User: The target is a HEAT repeat-containing protein from Ekhidna. Where does this nanobody sit on it?

Target: MPIQDQLAYALDRNDQEPNKILAKQIVDAGGEKEIRELISFIETKPNQRAKSDAILTMAYVAELSPKLMAGQIDFLTHQLASSINRVIFGSMIALAHVAHMRKEKLYKALPKIIDAMDDGTVVTRDHGYRIMITLYADERFQEDMFLLIQEQLIKAPSNQLGQYTERLIPVLNKLHLNTLIETLEERRSDVTNEYHINRLNKNLKKLYKLL

Starting nanobody: QVQLVESGGGLVQPGGSLRLSCAASGFTFSKSGPKVMGWFRQAPGQGLEAVAAIYYSSRNTYYADSVKGRFTISRDNSKNTLYLQMNSLRAEDTAVYYCAALKHYIRGIFRGADYWGQGTLVTVSS

Here is the predicted structure of the unmutated complex.
Amino acid sequence: MPIQDQLAYALDRNDQEPNKILAKQIVDAGGEKEIRELISFIETKPNQRAKSDAILTMAYVAELSPKLMAGQIDFLTHQLASSINRVIFGSMIALAHVAHMRKEKLYKALPKIIDAMDDGTVVTRDHGYRIMITLYADERFQEDMFLLIQEQLIKAPSNQLGQYTERLIPVLNKLHLNTLIETLEERRSDVTNEYHINRLNKNLKKLYKLL
Amino acid sequence: QVQLVESGGGLVQPGGSLRLSCAASGFTFSKSGPKVMGWFRQAPGQGLEAVAAIYYSSRNTYYADSVKGRFTISRDNSKNTLYLQMNSLRAEDTAVYYCAALKHYIRGIFRGADYWGQGTLVTVSS
Repeated sequence: MPIQDQLAYALDRNDQEPNKILAKQIVDAGGEKEIRELISFIETKPNQRAKSDAILTMAYVAELSPKLMAGQIDFLTHQLASSINRVIFGSMIALAHVAHMRKEKLYKALPKIIDAMDDGTVVTRDHGYRIMITLYADERFQEDMFLLIQEQLIKAPSNQLGQYTERLIPVLNKLHLNTLIETLEERRSDVTNEYHINRLNKNLKKLYKLL
Repeated sequence: QVQLVESGGGLVQPGGSLRLSCAASGFTFSKSGPKVMGWFRQAPGQGLEAVAAIYYSSRNTYYADSVKGRFTISRDNSKNTLYLQMNSLRAEDTAVYYCAALKHYIRGIFRGADYWGQGTLVTVSS
């Protein structure tokens, strides 16, 4: 059975369960041939639903077995330029799952990742930020990544700032502690929602204790 | 075609002030343009030193320790111009100052830039 016939769109389904089931079958089969088949199908330029389901299946494979998708960074990065929102965020999800295995490759892809984040929806931005955190945890990229993470914290909507800060704290280099505190203190002037302010203040309290 | 043109250099006494400008053309300082702009300097017999940088957000800035508190980087997006306000100038600030831009964040401003101006000389002498 052609792999594209097992996608949710081919089964006339609107939910993700067929794509998740297919992803597990791909992983169980060892996966290389099936991933090449999905890529070949995507390259035939199928309709929007079919392309989206194929990319989302690749994202589920990356979640279940990052090793199987780690060779597809260039392909996934290219998909970030798509006009189809599900293709963009599915590709970013897949990239985030494999980033720890291919850190230099993801670092080189940062221009395309950042461009997609700048124009992207919440899911795209969140997973692009996770890639930045993964690279930040590696000393080779940490200084460059801190500057990029600072850009994200400054630009973050007030309802996302807390989560972004909390992802950084466990891997934070102490040399960046004062600068992070300054950035968050400046955000007090524009964060007005009571729940977002409370979360910001809790994170600042944690950071002040680390001084 | 990207061009960066510095101006505002000259001779100034210690303790004086000077404002450098960098007019950018061939791009806008926007999310589709260079992500970082900054100033480098090269004193006689020395290598290039990153002096100050301003990132896309305008609130994310870098200053070399030697200039913190004395120099201020800023930009005017409507004029597509980068500025460096230099106060409390010292003899060791004497250098050729270069405007620089990076298209992407890769390698950060500390590792060089994608575009360079031709430089403007600042001489601090009594």

Expert: The site is helical, mixing the target's nonpolar Tyr107, Pro111, Leu147 and Ile154 with its acidic Asp115, Asp118, Asp144 and Glu151. Every structure and binding effect here is computationally predicted, not measured. Numbering is sequential along each chain, not an antibody scheme.

User: What happens with binder mutations Lys31 to His and Gly108 to Asn together?

Expert: Lys31 in CDR1 grazes target Asp118 and Asp119, while Gly108 in CDR3 has no stable contact. Predicted binding is much weaker, so the starting design stays. The mutant cannot be placed reliably, leaving the cause unclear.

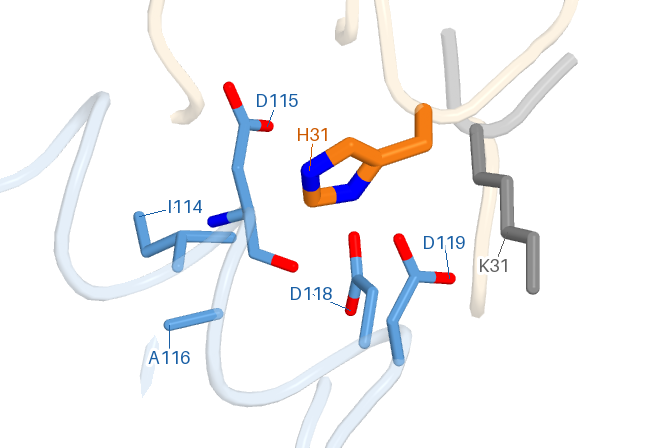
Lys31 to His on the earlier pose near target Asp118 and Asp119, with the old side chain gray, the new orange and the target blue. Dashes in these pictures mark polar contacts in a single prediction; the text counts only contacts that most of the models share.

User: And Ile109 to Leu?

Expert: Ile109 in CDR3 makes no lasting contact. This mutant is predicted to bind much more tightly and becomes the best design so far. Leucine lies against target Tyr107, Lys108 and Pro111, probably because its different branching fits better. CDR2 contacts also rearrange.

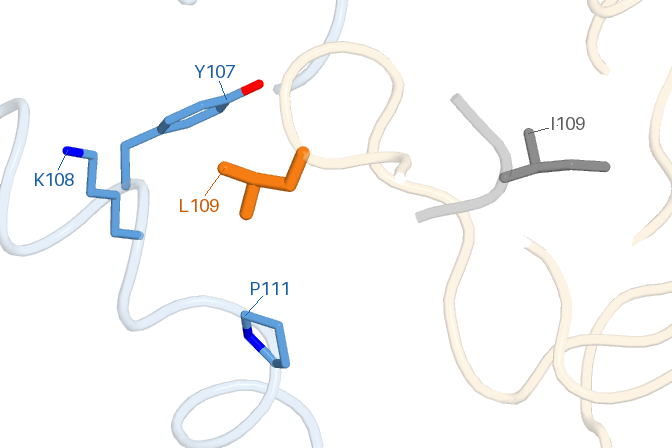
Ile109 to Leu, overlaid on the new pose, with target Tyr107, Lys108 and Pro111.

User: What about Asn60 to Ile?

Expert: Asn60 in CDR2 hydrogen-bonds to the target's Leu147 backbone and touches its Gln150 and Ile154. The mutation is predicted to be tolerated, with little change, and is not kept. Isoleucine meets target Gln150, Glu151 and Ile154, perhaps offsetting the lost bond.

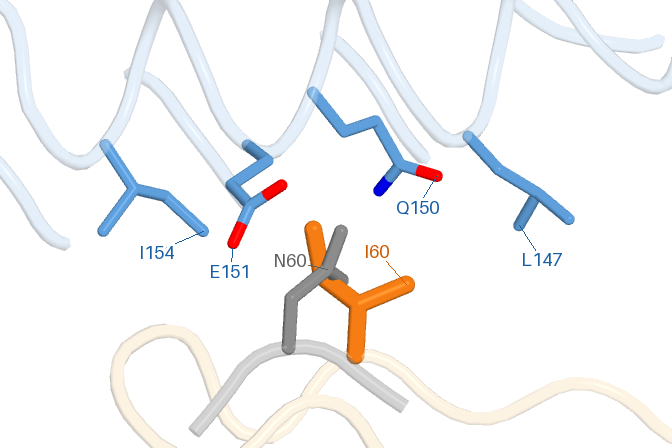
Asn60 to Ile among target Leu147, Gln150, Glu151 and Ile154.

User: Arg107 to Pro?

Expert: Arg107 in CDR3 forms a salt bridge with target Asp144. Predicted binding is much stronger, and proline carries forward. It rests against target Asp144 and Leu147, and its ring may steady the loop enough to outweigh the lost charge pair.

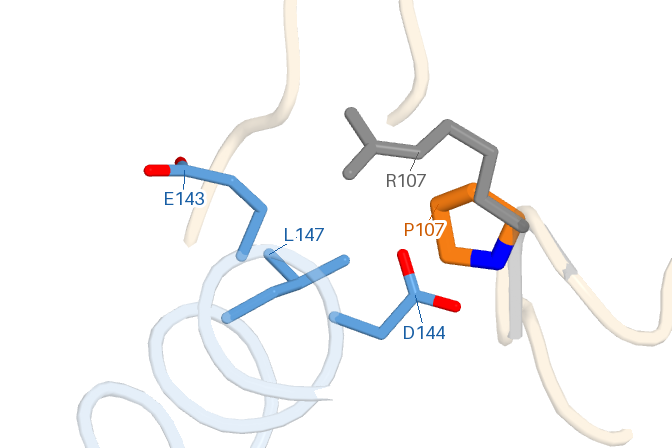
Arg107 to Pro beside target Asp144 and Leu147.

User: How about Gly108 to Val?

Expert: The backbone of binder Gly108 now hydrogen-bonds to target Tyr107 and Asp144. The mutant is a much poorer predicted binder, so glycine stays. Valine touches that tyrosine but loses both bonds, suggesting the loop needs glycine's small size or backbone freedom.

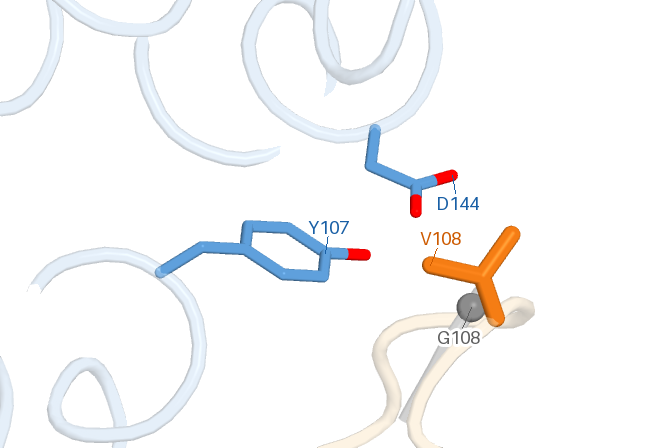
Gly108 to Val with target Tyr107 and Asp144.

User: Lys35 to Glu with Leu109 to Phe?

Expert: Lys35 in CDR1 pairs with target Asp118, and Leu109 touches target Tyr107 and Lys108. The combination is predicted to be very damaging and is dropped. Glutamate bridges to target Lys155 but sits near the like-charged Asp118, while phenylalanine contacts target Pro111 instead of leucine's partners. Either could be responsible.

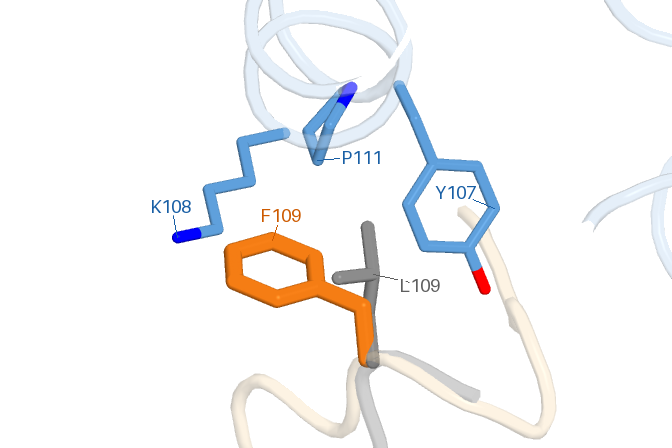
Leu109 to Phe near target Tyr107, Lys108 and Pro111.

User: What does Ile106 to Arg do?

Expert: Ile106 in CDR3 nestles among target Tyr107, Leu110, Pro111, Asp144 and Leu148. The mutant is predicted to bind far more weakly and is discarded. No dependable pose emerges, but a long, charged side chain probably suits this mostly nonpolar pocket poorly.

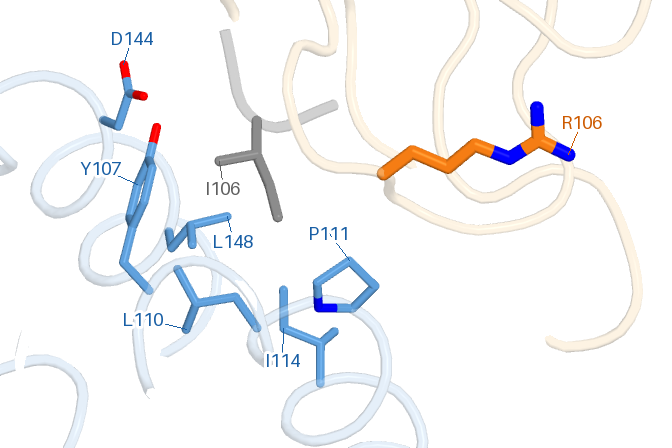
Ile106 to Arg on the earlier pose, among target Tyr107, Leu110, Pro111 and Leu148.

User: Lys31 to Pro?

Expert: Lys31 only brushes target Asp119. Predicted binding is about the same, and lysine stays. Proline makes the same glancing contact, so this position seems peripheral.

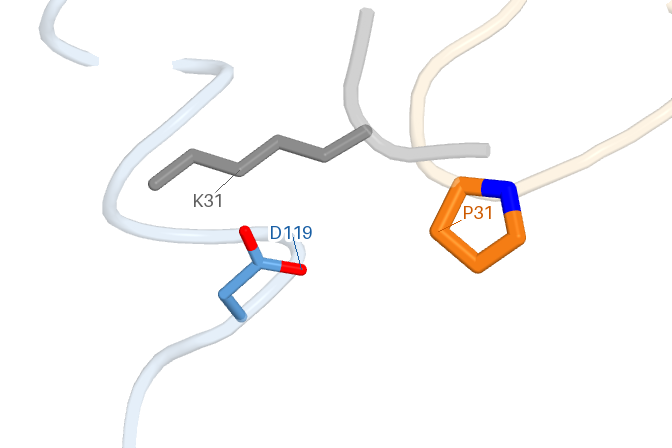
Lys31 to Pro beside target Asp119.

User: And Lys35 to Val?

Expert: Lys35 has its salt bridge to target Asp118. Predicted binding is weaker, so the mutation is left out. Valine finds no consistent partner, which suggests the positive charge is useful here.

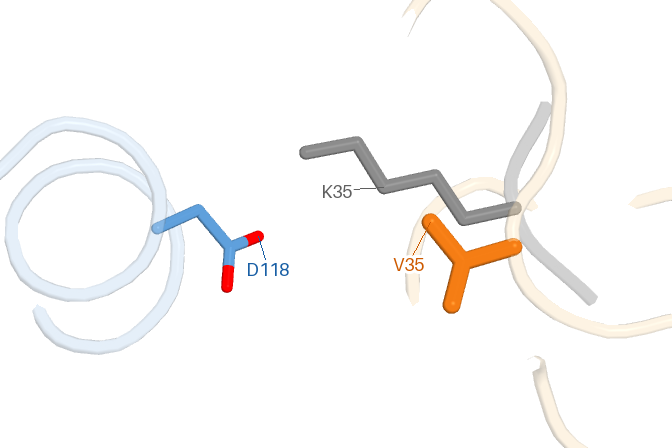
Lys35 to Val near target Asp118.

User: Pro107 to Val?

Expert: Pro107 sits against target Asp144 and Leu147. The mutant is a poorer predicted binder, and proline remains. Valine still touches Asp144 and adds a backbone hydrogen bond to it, but loses Leu147. That contact, or proline's rigidity, apparently matters more.

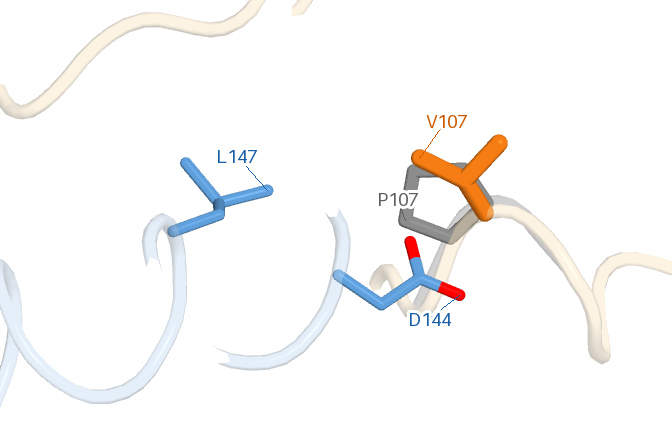
Pro107 to Val with target Asp144 and Leu147.

User: What about Ser58 to Gly with Asn60 to Val?

Expert: In CDR2, Ser58 hydrogen-bonds to target Glu151 and Asn60 to the target's Leu147 backbone, and both touch its Ile154. The pair is predicted to be advantageous and joins the best design so far. Glycine has no stable contact, valine lies against target Leu147, Gln150 and Glu151, and binder Tyr56 and Ser57 gain hydrogen bonds to Glu151. The loop may settle better, though neither mutation can be credited alone.

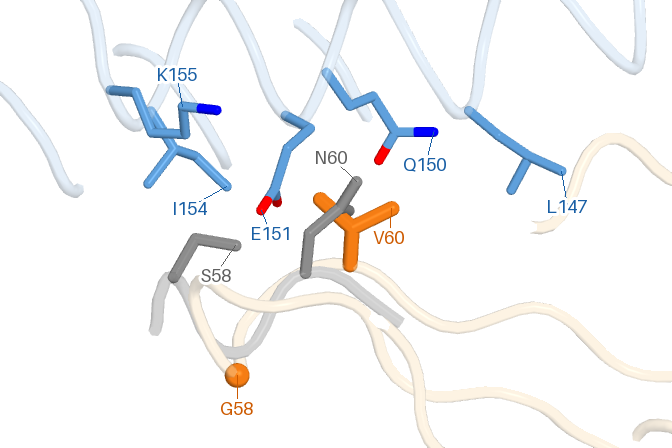
Ser58 to Gly and Asn60 to Val near target Leu147, Gln150, Glu151 and Ile154.

User: Tyr56 to Leu?

Expert: Tyr56 hydrogen-bonds to target Glu151 through its backbone. Predicted binding is essentially unchanged, and tyrosine stays. Leucine preserves the bond, which probably depends little on the side chain.

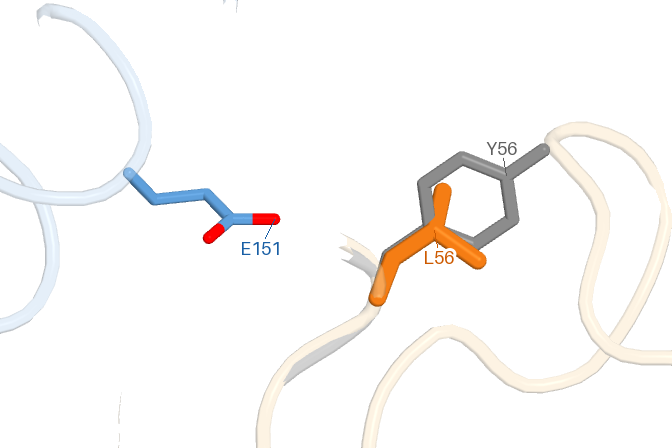
Tyr56 to Leu beside target Glu151.

User: Ser57 to Val with Pro107 to Leu?

Expert: Ser57 bonds to target Glu151 through backbone and side chain, while Pro107 touches target Asp144 and Leu147. The mutant is predicted to bind much more weakly and is dropped. The pose shifts, with valine disengaged and leucine against target Pro111 and Ile114. Disturbing both loops together may explain the loss.

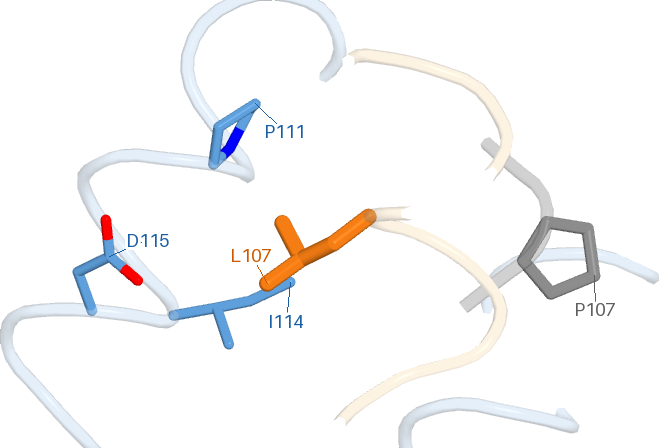
Pro107 to Leu, overlaid on the new pose, with target Pro111, Ile114 and Asp115.

User: How does Tyr55 to Lys fare?

Expert: Tyr55 in CDR2 lightly touches target Leu147, Leu148 and Glu151. The mutation is predicted to be very damaging, so tyrosine remains. Lysine contacts Glu151, but binder Tyr56 and Ser57 lose their bonds to it. The aromatic ring may help position these neighbors.

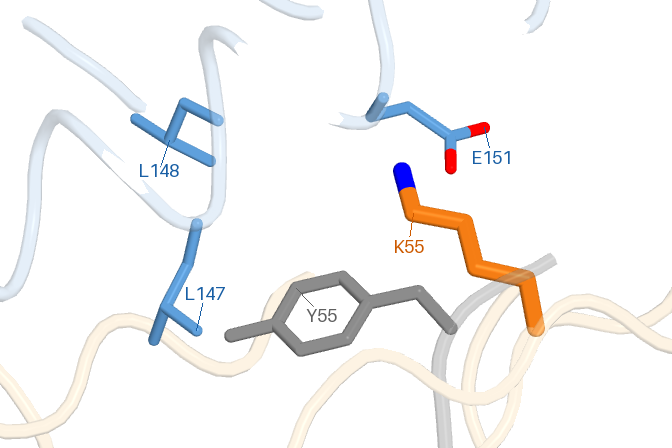
Tyr55 to Lys among target Leu147, Leu148 and Glu151.

User: And Ser57 to Val alone?

Expert: Ser57 holds target Glu151 through its hydroxyl and backbone. Predicted binding is weaker, and serine stays. Valine touches target Glu151, Ile154 and Lys155, which apparently cannot replace the hydrogen bonds lost here and at binder Tyr56. The larger loss with Pro107 to Leu included suggests that leucine adds harm.

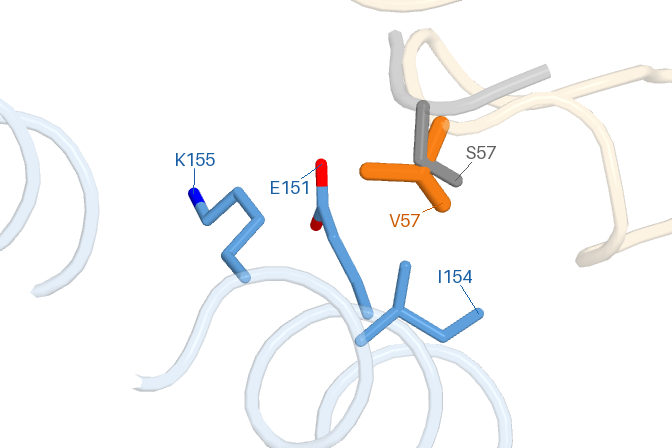
Ser57 to Val near target Glu151, Ile154 and Lys155.

User: Which design is best overall, and what does this target want?

Expert: The best combines Ser58 to Gly, Asn60 to Val, Arg107 to Pro and Ile109 to Leu. It has a confidently modelled interface and is predicted to bind much more tightly than the start.

Its sequence: QVQLVESGGGLVQPGGSLRLSCAASGFTFSKSGPKVMGWFRQAPGQGLEAVAAIYYSGRVTYYADSVKGRFTISRDNSKNTLYLQMNSLRAEDTAVYYCAALKHYIPGLFRGADYWGQGTLVTVSS

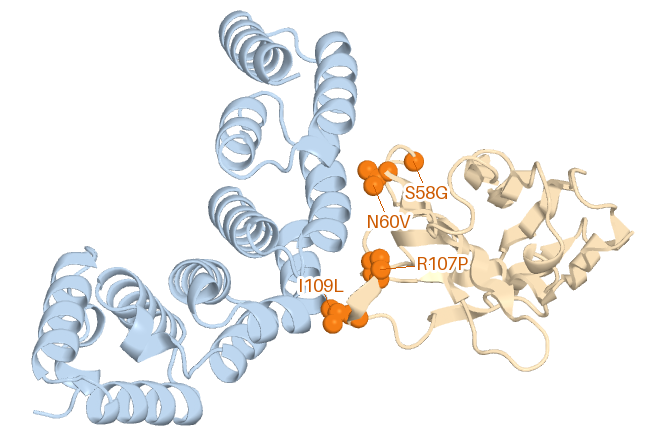
The final complex, with the target pale blue, the binder pale orange and changed side chains as orange spheres.

In the binder's CDR3, the predictions favor nonpolar Ile106 in the pocket, Pro107 against target Leu147, Gly108 for backbone hydrogen bonds and Leu109 against target Tyr107. In CDR2, they favor aromatic Tyr55, a Ser57 hydroxyl for target Glu151, and small Gly58 together with nonpolar Val60. Binder Lys35 is preferred over valine, and binder Lys103 and Arg59 pair with target Asp115 and Glu186, respectively, though neither is varied.

The predictions argue against arginine at binder position 106, lysine at 55 and valine at 57, 107 or 108. New packing alone is no assurance of improvement, especially when it costs the hydrogen bonds to target Asp144 or Glu151.